# Editing a two-helix minibinder against a DUF86 protein

The target was a bacterial DUF86 domain-containing protein.

Target sequence: MPICAALLRGSEPLVDPSILLRRMSVIRHCLERLSSKEVLSEQEFLVDADAQDVVLRNLQVGVQAALDIALHVVRDENWQLPGASTGTFDILAQRNVISQDLADRLRLAVQMRNLLVHAYEAIDMRRVFRAYRDSAQDLDLFGKAIAQYFRL

Starting binder: SEELRRLEERLVRAQKEASKLDDRVEKAKARAIREGSEEAEEESERLMVELEEVTDEIIALIIALYRARQAQ

The two are predicted to dock like this:
Amino acid sequence: MPICAALLRGSEPLVDPSILLRRMSVIRHCLERLSSKEVLSEQEFLVDADAQDVVLRNLQVGVQAALDIALHVVRDENWQLPGASTGTFDILAQRNVISQDLADRLRLAVQMRNLLVHAYEAIDMRRVFRAYRDSAQDLDLFGKAIAQYFRL
Amino acid sequence: SEELRRLEERLVRAQKEASKLDDRVEKAKARAIREGSEEAEEESERLMVELEEVTDEIIALIIALYRARQAQ
Repeated sequence: MPICAALLRGSEPLVDPSILLRRMSVIRHCLERLSSKEVLSEQEFLVDADAQDVVLRNLQVGVQAALDIALHVVRDENWQLPGASTGTFDILAQRNVISQDLADRLRLAVQMRNLLVHAYEAIDMRRVFRAYRDSAQDLDLFGKAIAQYFRL
Repeated sequence: SEELRRLEERLVRAQKEASKLDDRVEKAKARAIREGSEEAEEESERLMVELEEVTDEIIALIIALYRARQAQ
């Protein structure tokens, strides 16, 4: 058995792996949908309503699933409770589940998702196109980090 | 145009609903963390499904408005 994050933790995890696996499958599905649109140029994306729908929907769903995983982990492991939902990624970084750089980028992804819900600023499809590949990469890194830490 | 106004009104209503649901989801997640109960977890998950449904409508409306503006 290779050395894994469990040796660094010093004890067995408390979180129910089935909760993590269900939400990780949501992230994986979102990544598959997002990757199907990576061949589009910016110009093609700006005129393709179906691609815009796929990207916006799967970014929002994937980001929410990542946040839900983080909250379940923090709760079930009895780690410090956050003051706000985006603070859970910082707790995961403090516990070396993810890097601080990844936690910072996921926090920004949550803020973008919140713009969709509140509509305080107009959504710019060019900004969506330019950001979504990086956001998808961050979701992929998050899912892999969770799987590695919890031996899933 | 009338179509643009209708889409904008629907978007505003959906965003108000999503904002209320988002507040409820935040509270339900905080309660689930604090209490750790299956009931609090189920409430959080139910509210998340409702928010996803409203968010799907919001995304469709944003795209419809974007297309309608390009058609003028």

The binder laid two helices against the target. The first ran from the target's His118 loop past Arg113 and Ser85 to Asp68 and Arg75. The second crossed the target's helical face from Gln64 to Ala49, ending near Leu46 and Met125.

All structures and outcomes here are model-based predictions, untested by experiment. Each mutant was made from the best design so far, the baseline, and compared with it.

## Mutant 1: D56I, I59K, I62V

On the binder's second helix, Asp56 paired with target Arg57, Ile59 packed against target Leu56 and Arg57, and Ile62 met target Ile123. The variant looked like a worse binder in the prediction, with no reliable placement. Losing a salt bridge while putting lysine near an arginine may have hurt.

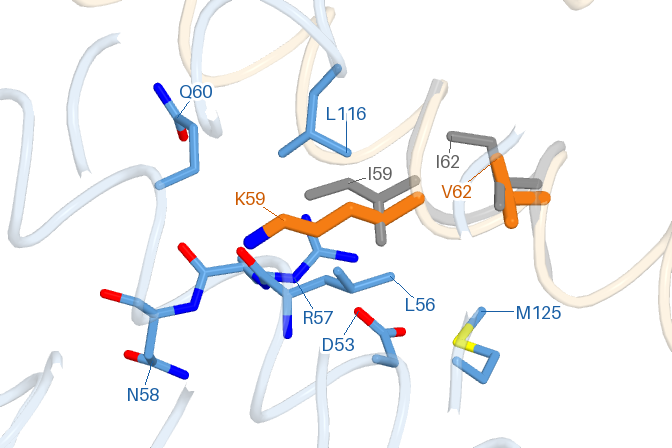
I59K and I62V overlaid on the earlier pose near target Leu56, Arg57 and Met125, with old side chains gray, new ones orange and target residues blue. Dashes in these pictures mark polar contacts in a single prediction; the text follows the consensus of the predictions, so the two can differ.

## Mutant 2: S19Y, I63W

Binder Ser19 hydrogen-bonded to target His118, while Ile63 nestled among target Ala49, Gln52, Asp53 and Leu56. Predicted binding deteriorated, and the docking became uncertain. Either large ring could have crowded its site.

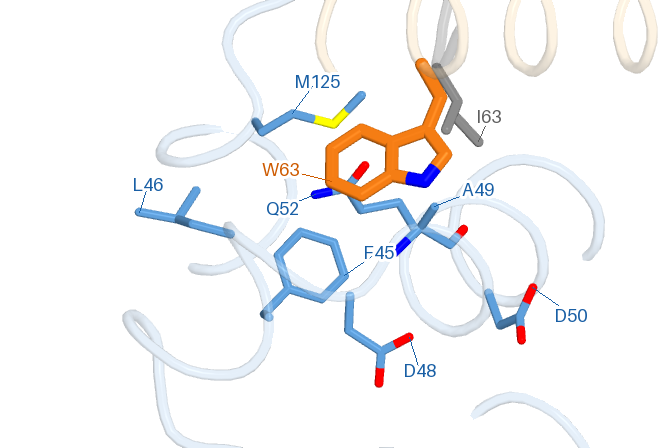
I63W overlaid on the earlier pose near target Ala49 and Gln52.

## Mutant 3: I62T, Y66F

Binder Ile62 touched target Ile123. Tyr66 hydrogen-bonded to the target's Leu46 backbone and lay against its Gln52 and Met125. Next to the baseline, this variant was predicted to bind far better, and both edits were kept.

Phe66 packed against target Leu46 and Met125, while Thr62 made only glancing contacts. Binder Leu11 and Gln15 also gained a hold on the target's Glu121 loop. A plain ring may suit those greasy neighbors, though neither edit was tested alone.

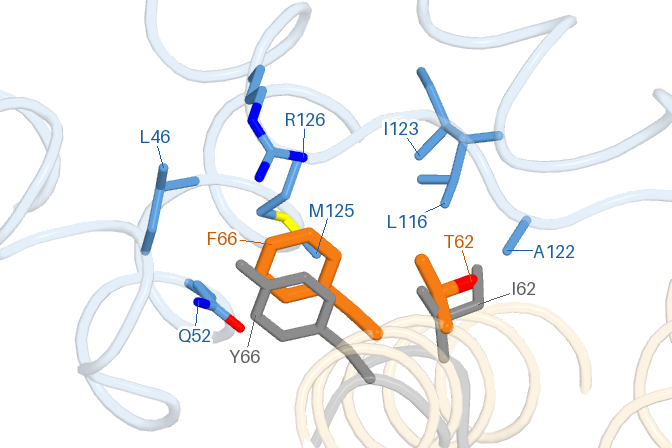
Y66F and I62T near target Leu46, Ile123 and Met125.

## Mutant 4: V12I, K29F, F66E

Binder Val12 rested on target Tyr120, Lys29 paired with target Asp68, and Phe66 covered target Leu46 and Met125. This looked like a far worse binder, which the model could not place convincingly. Removing a charge pair and charging a hydrophobic contact were both plausible causes.

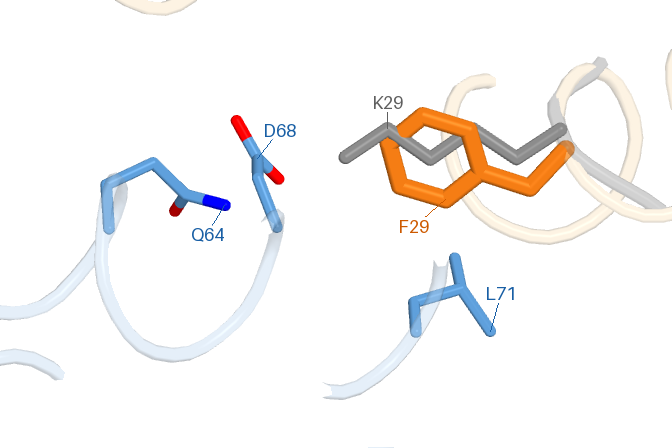
K29F overlaid on the earlier pose near target Asp68 and Leu71.

## Mutant 5: Q15K, A30R, T62I

Binder Gln15 hydrogen-bonded to the target backbone at Leu116, Tyr120 and Glu121. Ala30 had no lasting partner, and Thr62 skimmed the surface around target Ile123. Predicted binding deteriorated sharply, leaving no trustworthy pose. Lysine may have been unable to reproduce the glutamine's hydrogen bonds.

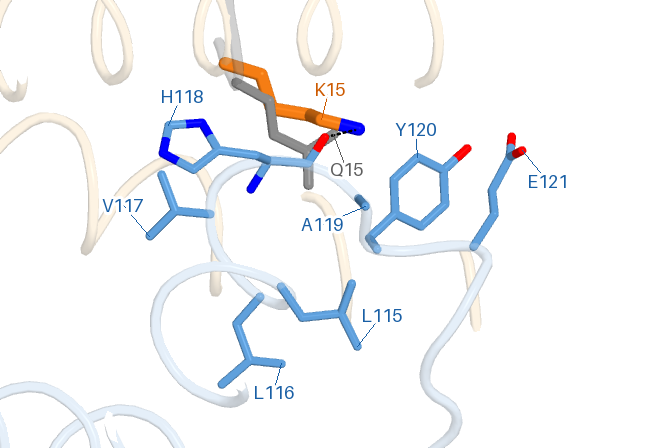
Q15K beside the target stretch from Leu115 to Glu121.

## Mutant 6: M48E

Binder Met48, midway along the second helix, only brushed target Gln64. The variant was predicted to bind better and became the baseline. The contacts did not explain why: Glu48 sat near the like-charged target Asp68, and binder Leu65 lost touch with target Ala122.

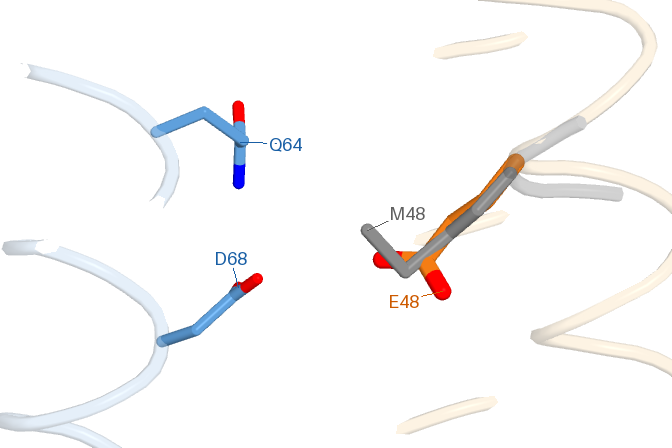
M48E near target Gln64 and Asp68.

## Mutant 7: D22Y, I33D, I63Y

Binder Asp22 engaged target Arg113 and His118, Ile33 leaned on target Leu71 and Arg75, and Ile63 sat in its niche by target Ala49. The variant looked far worse in the prediction, and its position was unresolved. Lost charge pairing, lost hydrophobic packing or crowding could each have contributed.

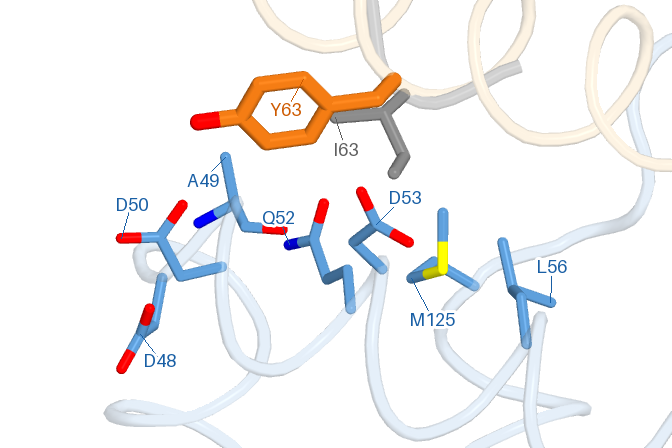
I63Y overlaid on the earlier pose near target Ala49, Gln52 and Asp53.

## Mutant 8: I63T

Binder Ile63 packed against target Ala49, Gln52, Asp53 and Leu56. With this single edit, predicted binding deteriorated greatly. Thr63 still reached target Gln52 and Asp53 but missed Ala49 and Leu56. Given that the tryptophan and tyrosine variants also lost, the site seemed to favor a medium-sized hydrophobic side chain.

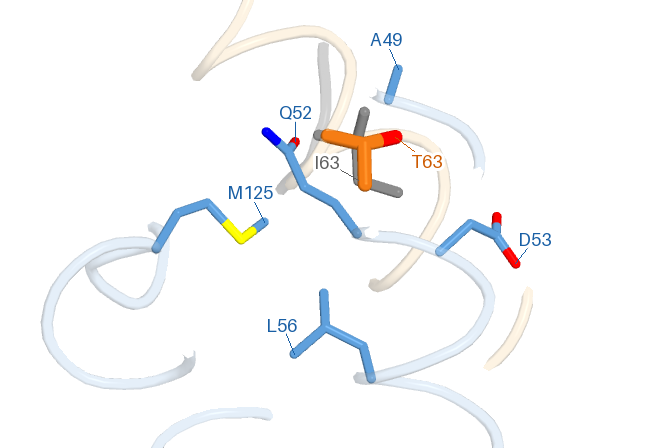
I63T among target Ala49, Gln52, Asp53 and Leu56.

## Mutant 9: L11I, Q15E, A18V

On the binder's first helix, Leu11 lay against target Glu121 and Ala122, Gln15 bonded to the nearby target backbone, and Ala18 grazed target Val117. Predicted binding was far weaker than the baseline's, with no dependable pose. Glutamate cannot donate hydrogen bonds to backbone carbonyls, which may have mattered.

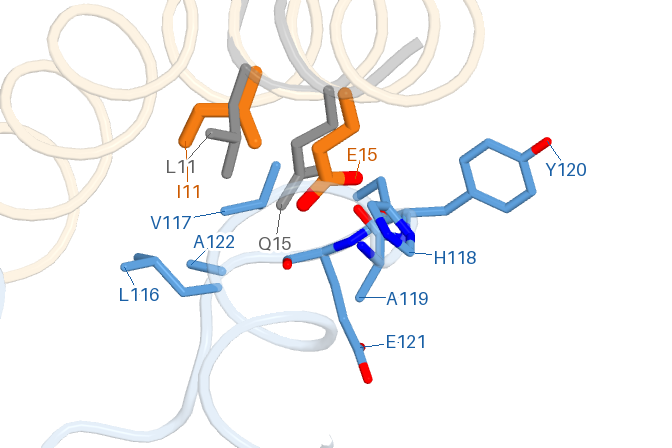
Q15E and L11I overlaid on the earlier pose near target Leu116, Glu121 and Ala122.

## Mutant 10: K29F, E41Q

Binder Lys29 formed a salt bridge with target Asp68, while Glu41 by now had no consistent partner. This looked like a far worse binder, and the model settled on no clear arrangement. Both mutants carrying K29F lost heavily, implicating the missing salt bridge without isolating it.

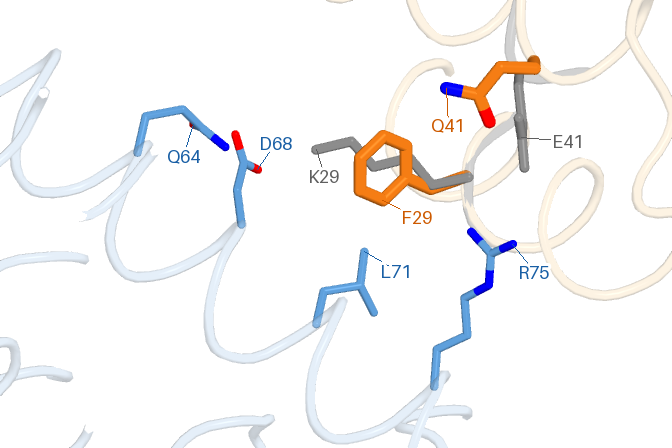
K29F and E41Q overlaid on the earlier pose near target Asp68 and Arg75.

## Mutant 11: L11V, Q15M, Q70S

Binder Leu11 and Gln15 held the target's loop around Glu121, and Gln70 lightly touched target Leu46. Predicted binding fell steeply, and the pose was uncertain. Methionine lacks glutamine's amide and valine is shorter than leucine, so the grip on the loop probably loosened.

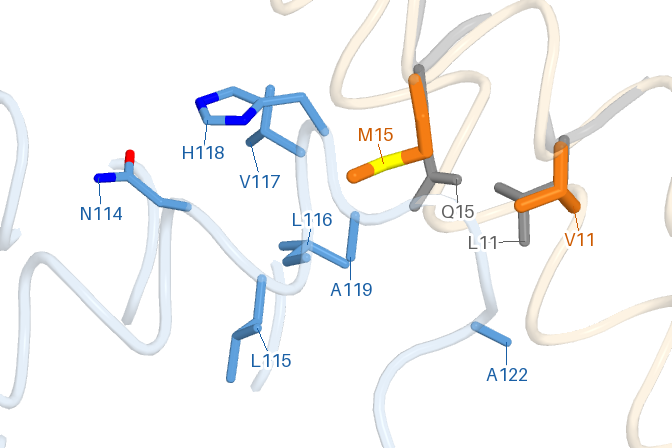
Q15M and L11V overlaid on the earlier pose near target Leu116, His118 and Ala122.

## Mutant 12: L51E, I59Y, T62M

Binder Ile59 packed among target Asp53, Leu56, Arg57 and Leu116. Leu51 grazed target Arg113, and Thr62 skimmed target Leu116 and its neighbors. The variant was predicted to bind far worse and had no credible placement. Two enlarged side chains a helical turn apart may have overfilled the interface.

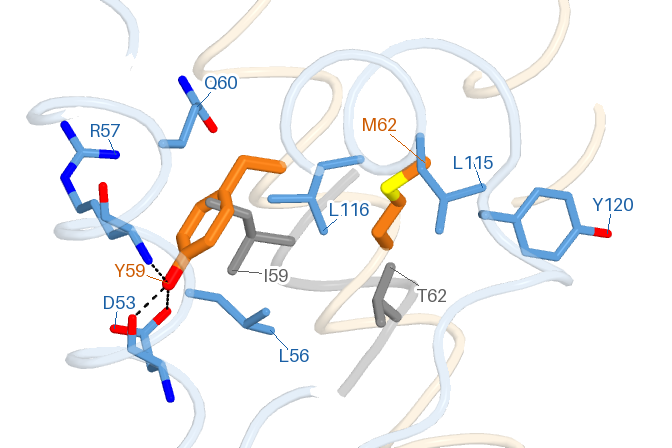
I59Y and T62M near target Leu56, Arg57 and Leu116.

## Mutant 13: K29R, I58V

Binder Lys29 paired with target Asp68, and Ile58 touched target Leu116 and Val117. The variant looked like a worse binder in the prediction. Arg29 kept the salt bridge and added packing on target Gln64 and Leu71, but Val58 no longer reached target Val117. That lost packing may have outweighed the gains.

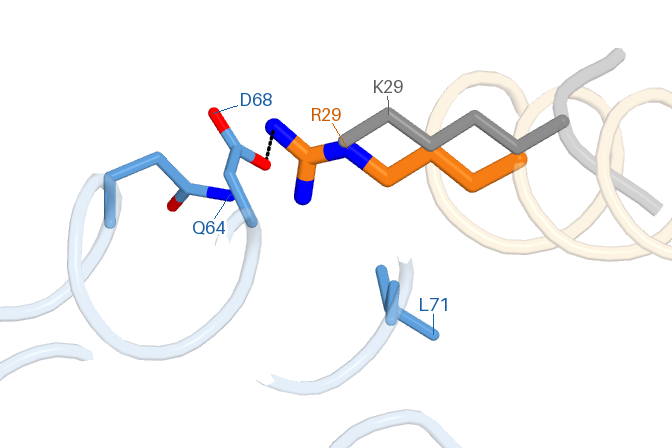
K29R near target Gln64, Asp68 and Leu71.

## Mutant 14: A30M, E41F, T55V

Binder Ala30 and Glu41 lacked steady partners, and Thr55 rested on target Gln60. Predicted binding improved, and all three edits entered the baseline.

Met30 reached target Pro82, Ala84 and Ser85, Phe41 lay against target Leu71, His72 and Arg75, and Val55 stayed on target Gln60. Binder Glu26 also gained hydrogen bonds to target Ser85. Covering unused surface probably helped, though the credit could not be divided.

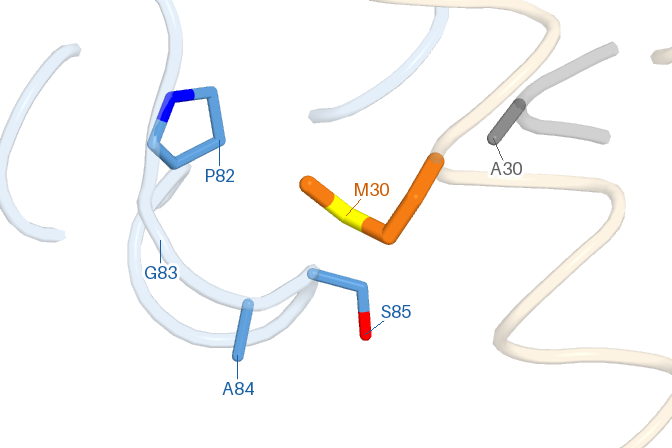
A30M beside target Pro82, Ala84 and Ser85.

## Mutant 15: Q15R, E26D

Binder Gln15 bonded to the target backbone at Leu116, Tyr120 and Glu121, while Glu26 bonded to target Ser85. The variant was predicted to bind worse than the baseline. Arg15 still found backbone partners, but Asp26 scarcely reached the serine, suggesting that the shorter acid cost something.

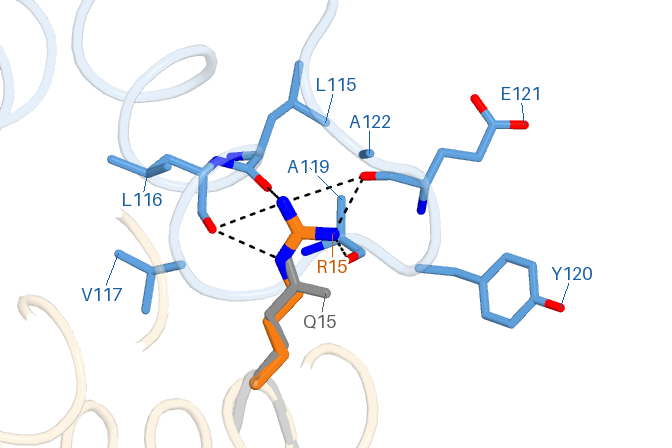
Q15R near target Leu116, Ala119 and Glu121.

## Mutant 16: F41D

Binder Phe41 packed against target Leu71, His72 and Arg75. In the prediction, the variant looked neither better nor worse, so Phe41 stayed. Asp41 formed a salt bridge with target Arg75, while binder Glu38 lost its own. The site apparently accepted either packing or charge pairing.

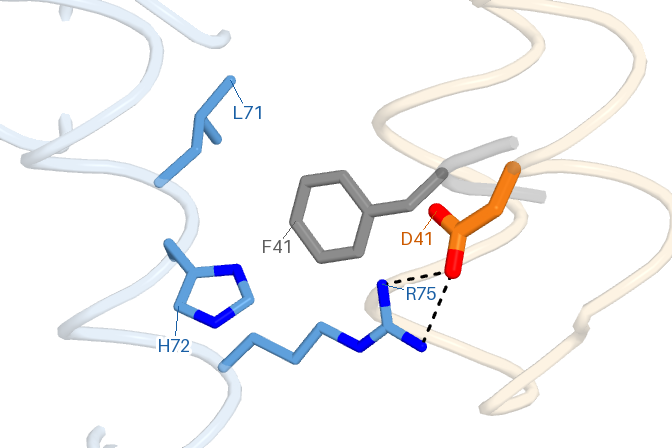
F41D near target Leu71, His72 and Arg75.

## Mutant 17: Q15H, T62I

Binder Gln15 held the target's loop backbone, and Thr62 lightly touched the area around target Ile123. Predicted binding remained about the same, and the baseline stood. His15 kept the hydrogen bond to target Leu116 but not the others, while Ile62 packed on target Ile123. Gain and loss may have canceled.

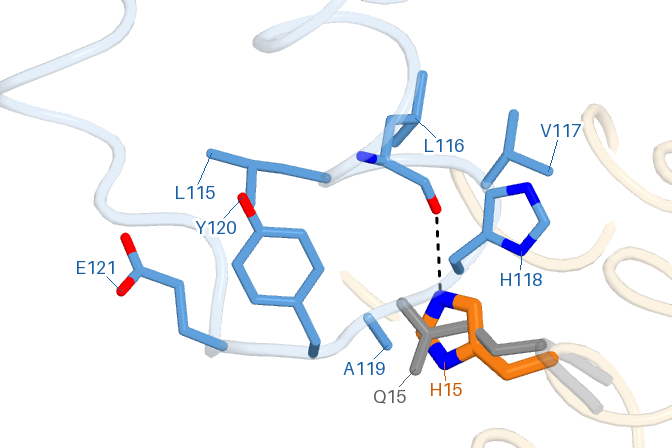
Q15H near target Leu116 and Ala119.

## Mutant 18: I33K, E48Y

Binder Ile33 packed against target Leu71, Arg75 and Pro82. Glu48 now hydrogen-bonded to target Gln64, still close to target Asp68. The variant was predicted to bind far worse, with no reliable pose. A lysine in a greasy site beside an arginine was a likely liability, though the tyrosine may have shared the blame.

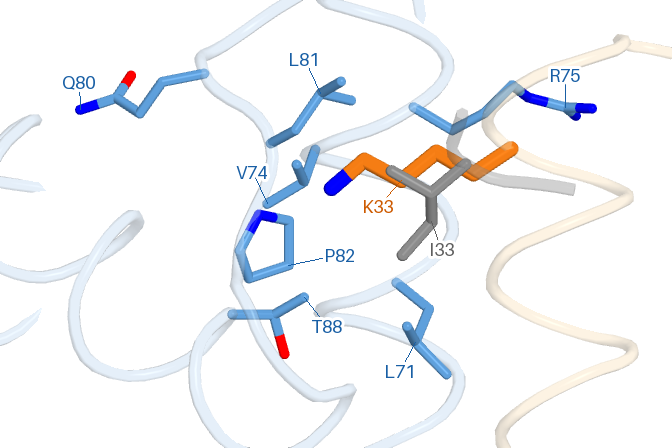
I33K overlaid on the earlier pose near target Leu71, Arg75 and Pro82.

## What this target wants

The best design was mutant 14, carrying A30M, E41F, M48E, T55V, I62T and Y66F. It was predicted to bind far better than the start, with a confidently modeled interface.

Final binder: SEELRRLEERLVRAQKEASKLDDRVEKAKMRAIREGSEEAFEESERLEVELEEVVDEIIALTIALFRARQAQ

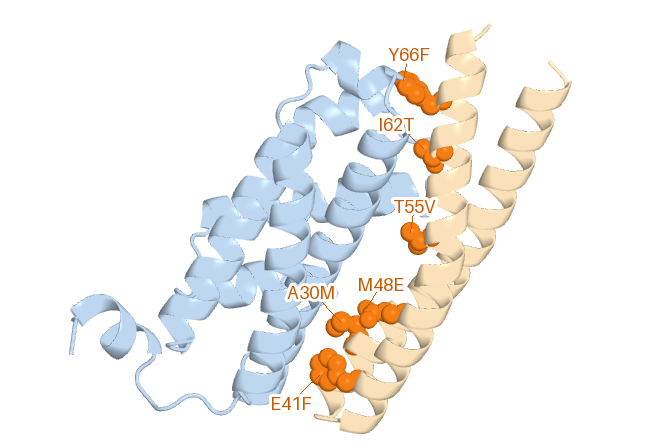
The final complex, with the target pale blue, the binder pale orange and changed side chains as orange spheres.

On the binder's first helix, the predictions favored polar anchors: Gln15 for the target's loop backbone, Asp22 for its Arg113, Glu26 for its Ser85 and Lys29 for its Asp68. Binder Met30 and Ile33 added hydrophobic cover around target Pro82.

On the second helix, they favored isoleucines at 58, 59 and 63 for the surface around target Leu116, Leu56 and Ala49, and Phe66 for target Leu46 and Met125. Glutamate beat methionine at binder position 48, while position 41 took either a ring or an acid.

The clearest thing to avoid was a smaller, polar residue at binder position 63. Mutants with several edits also argued, less directly, against large rings at 59 or 63, charges at 33, 59 or 66, and giving up the polar anchors.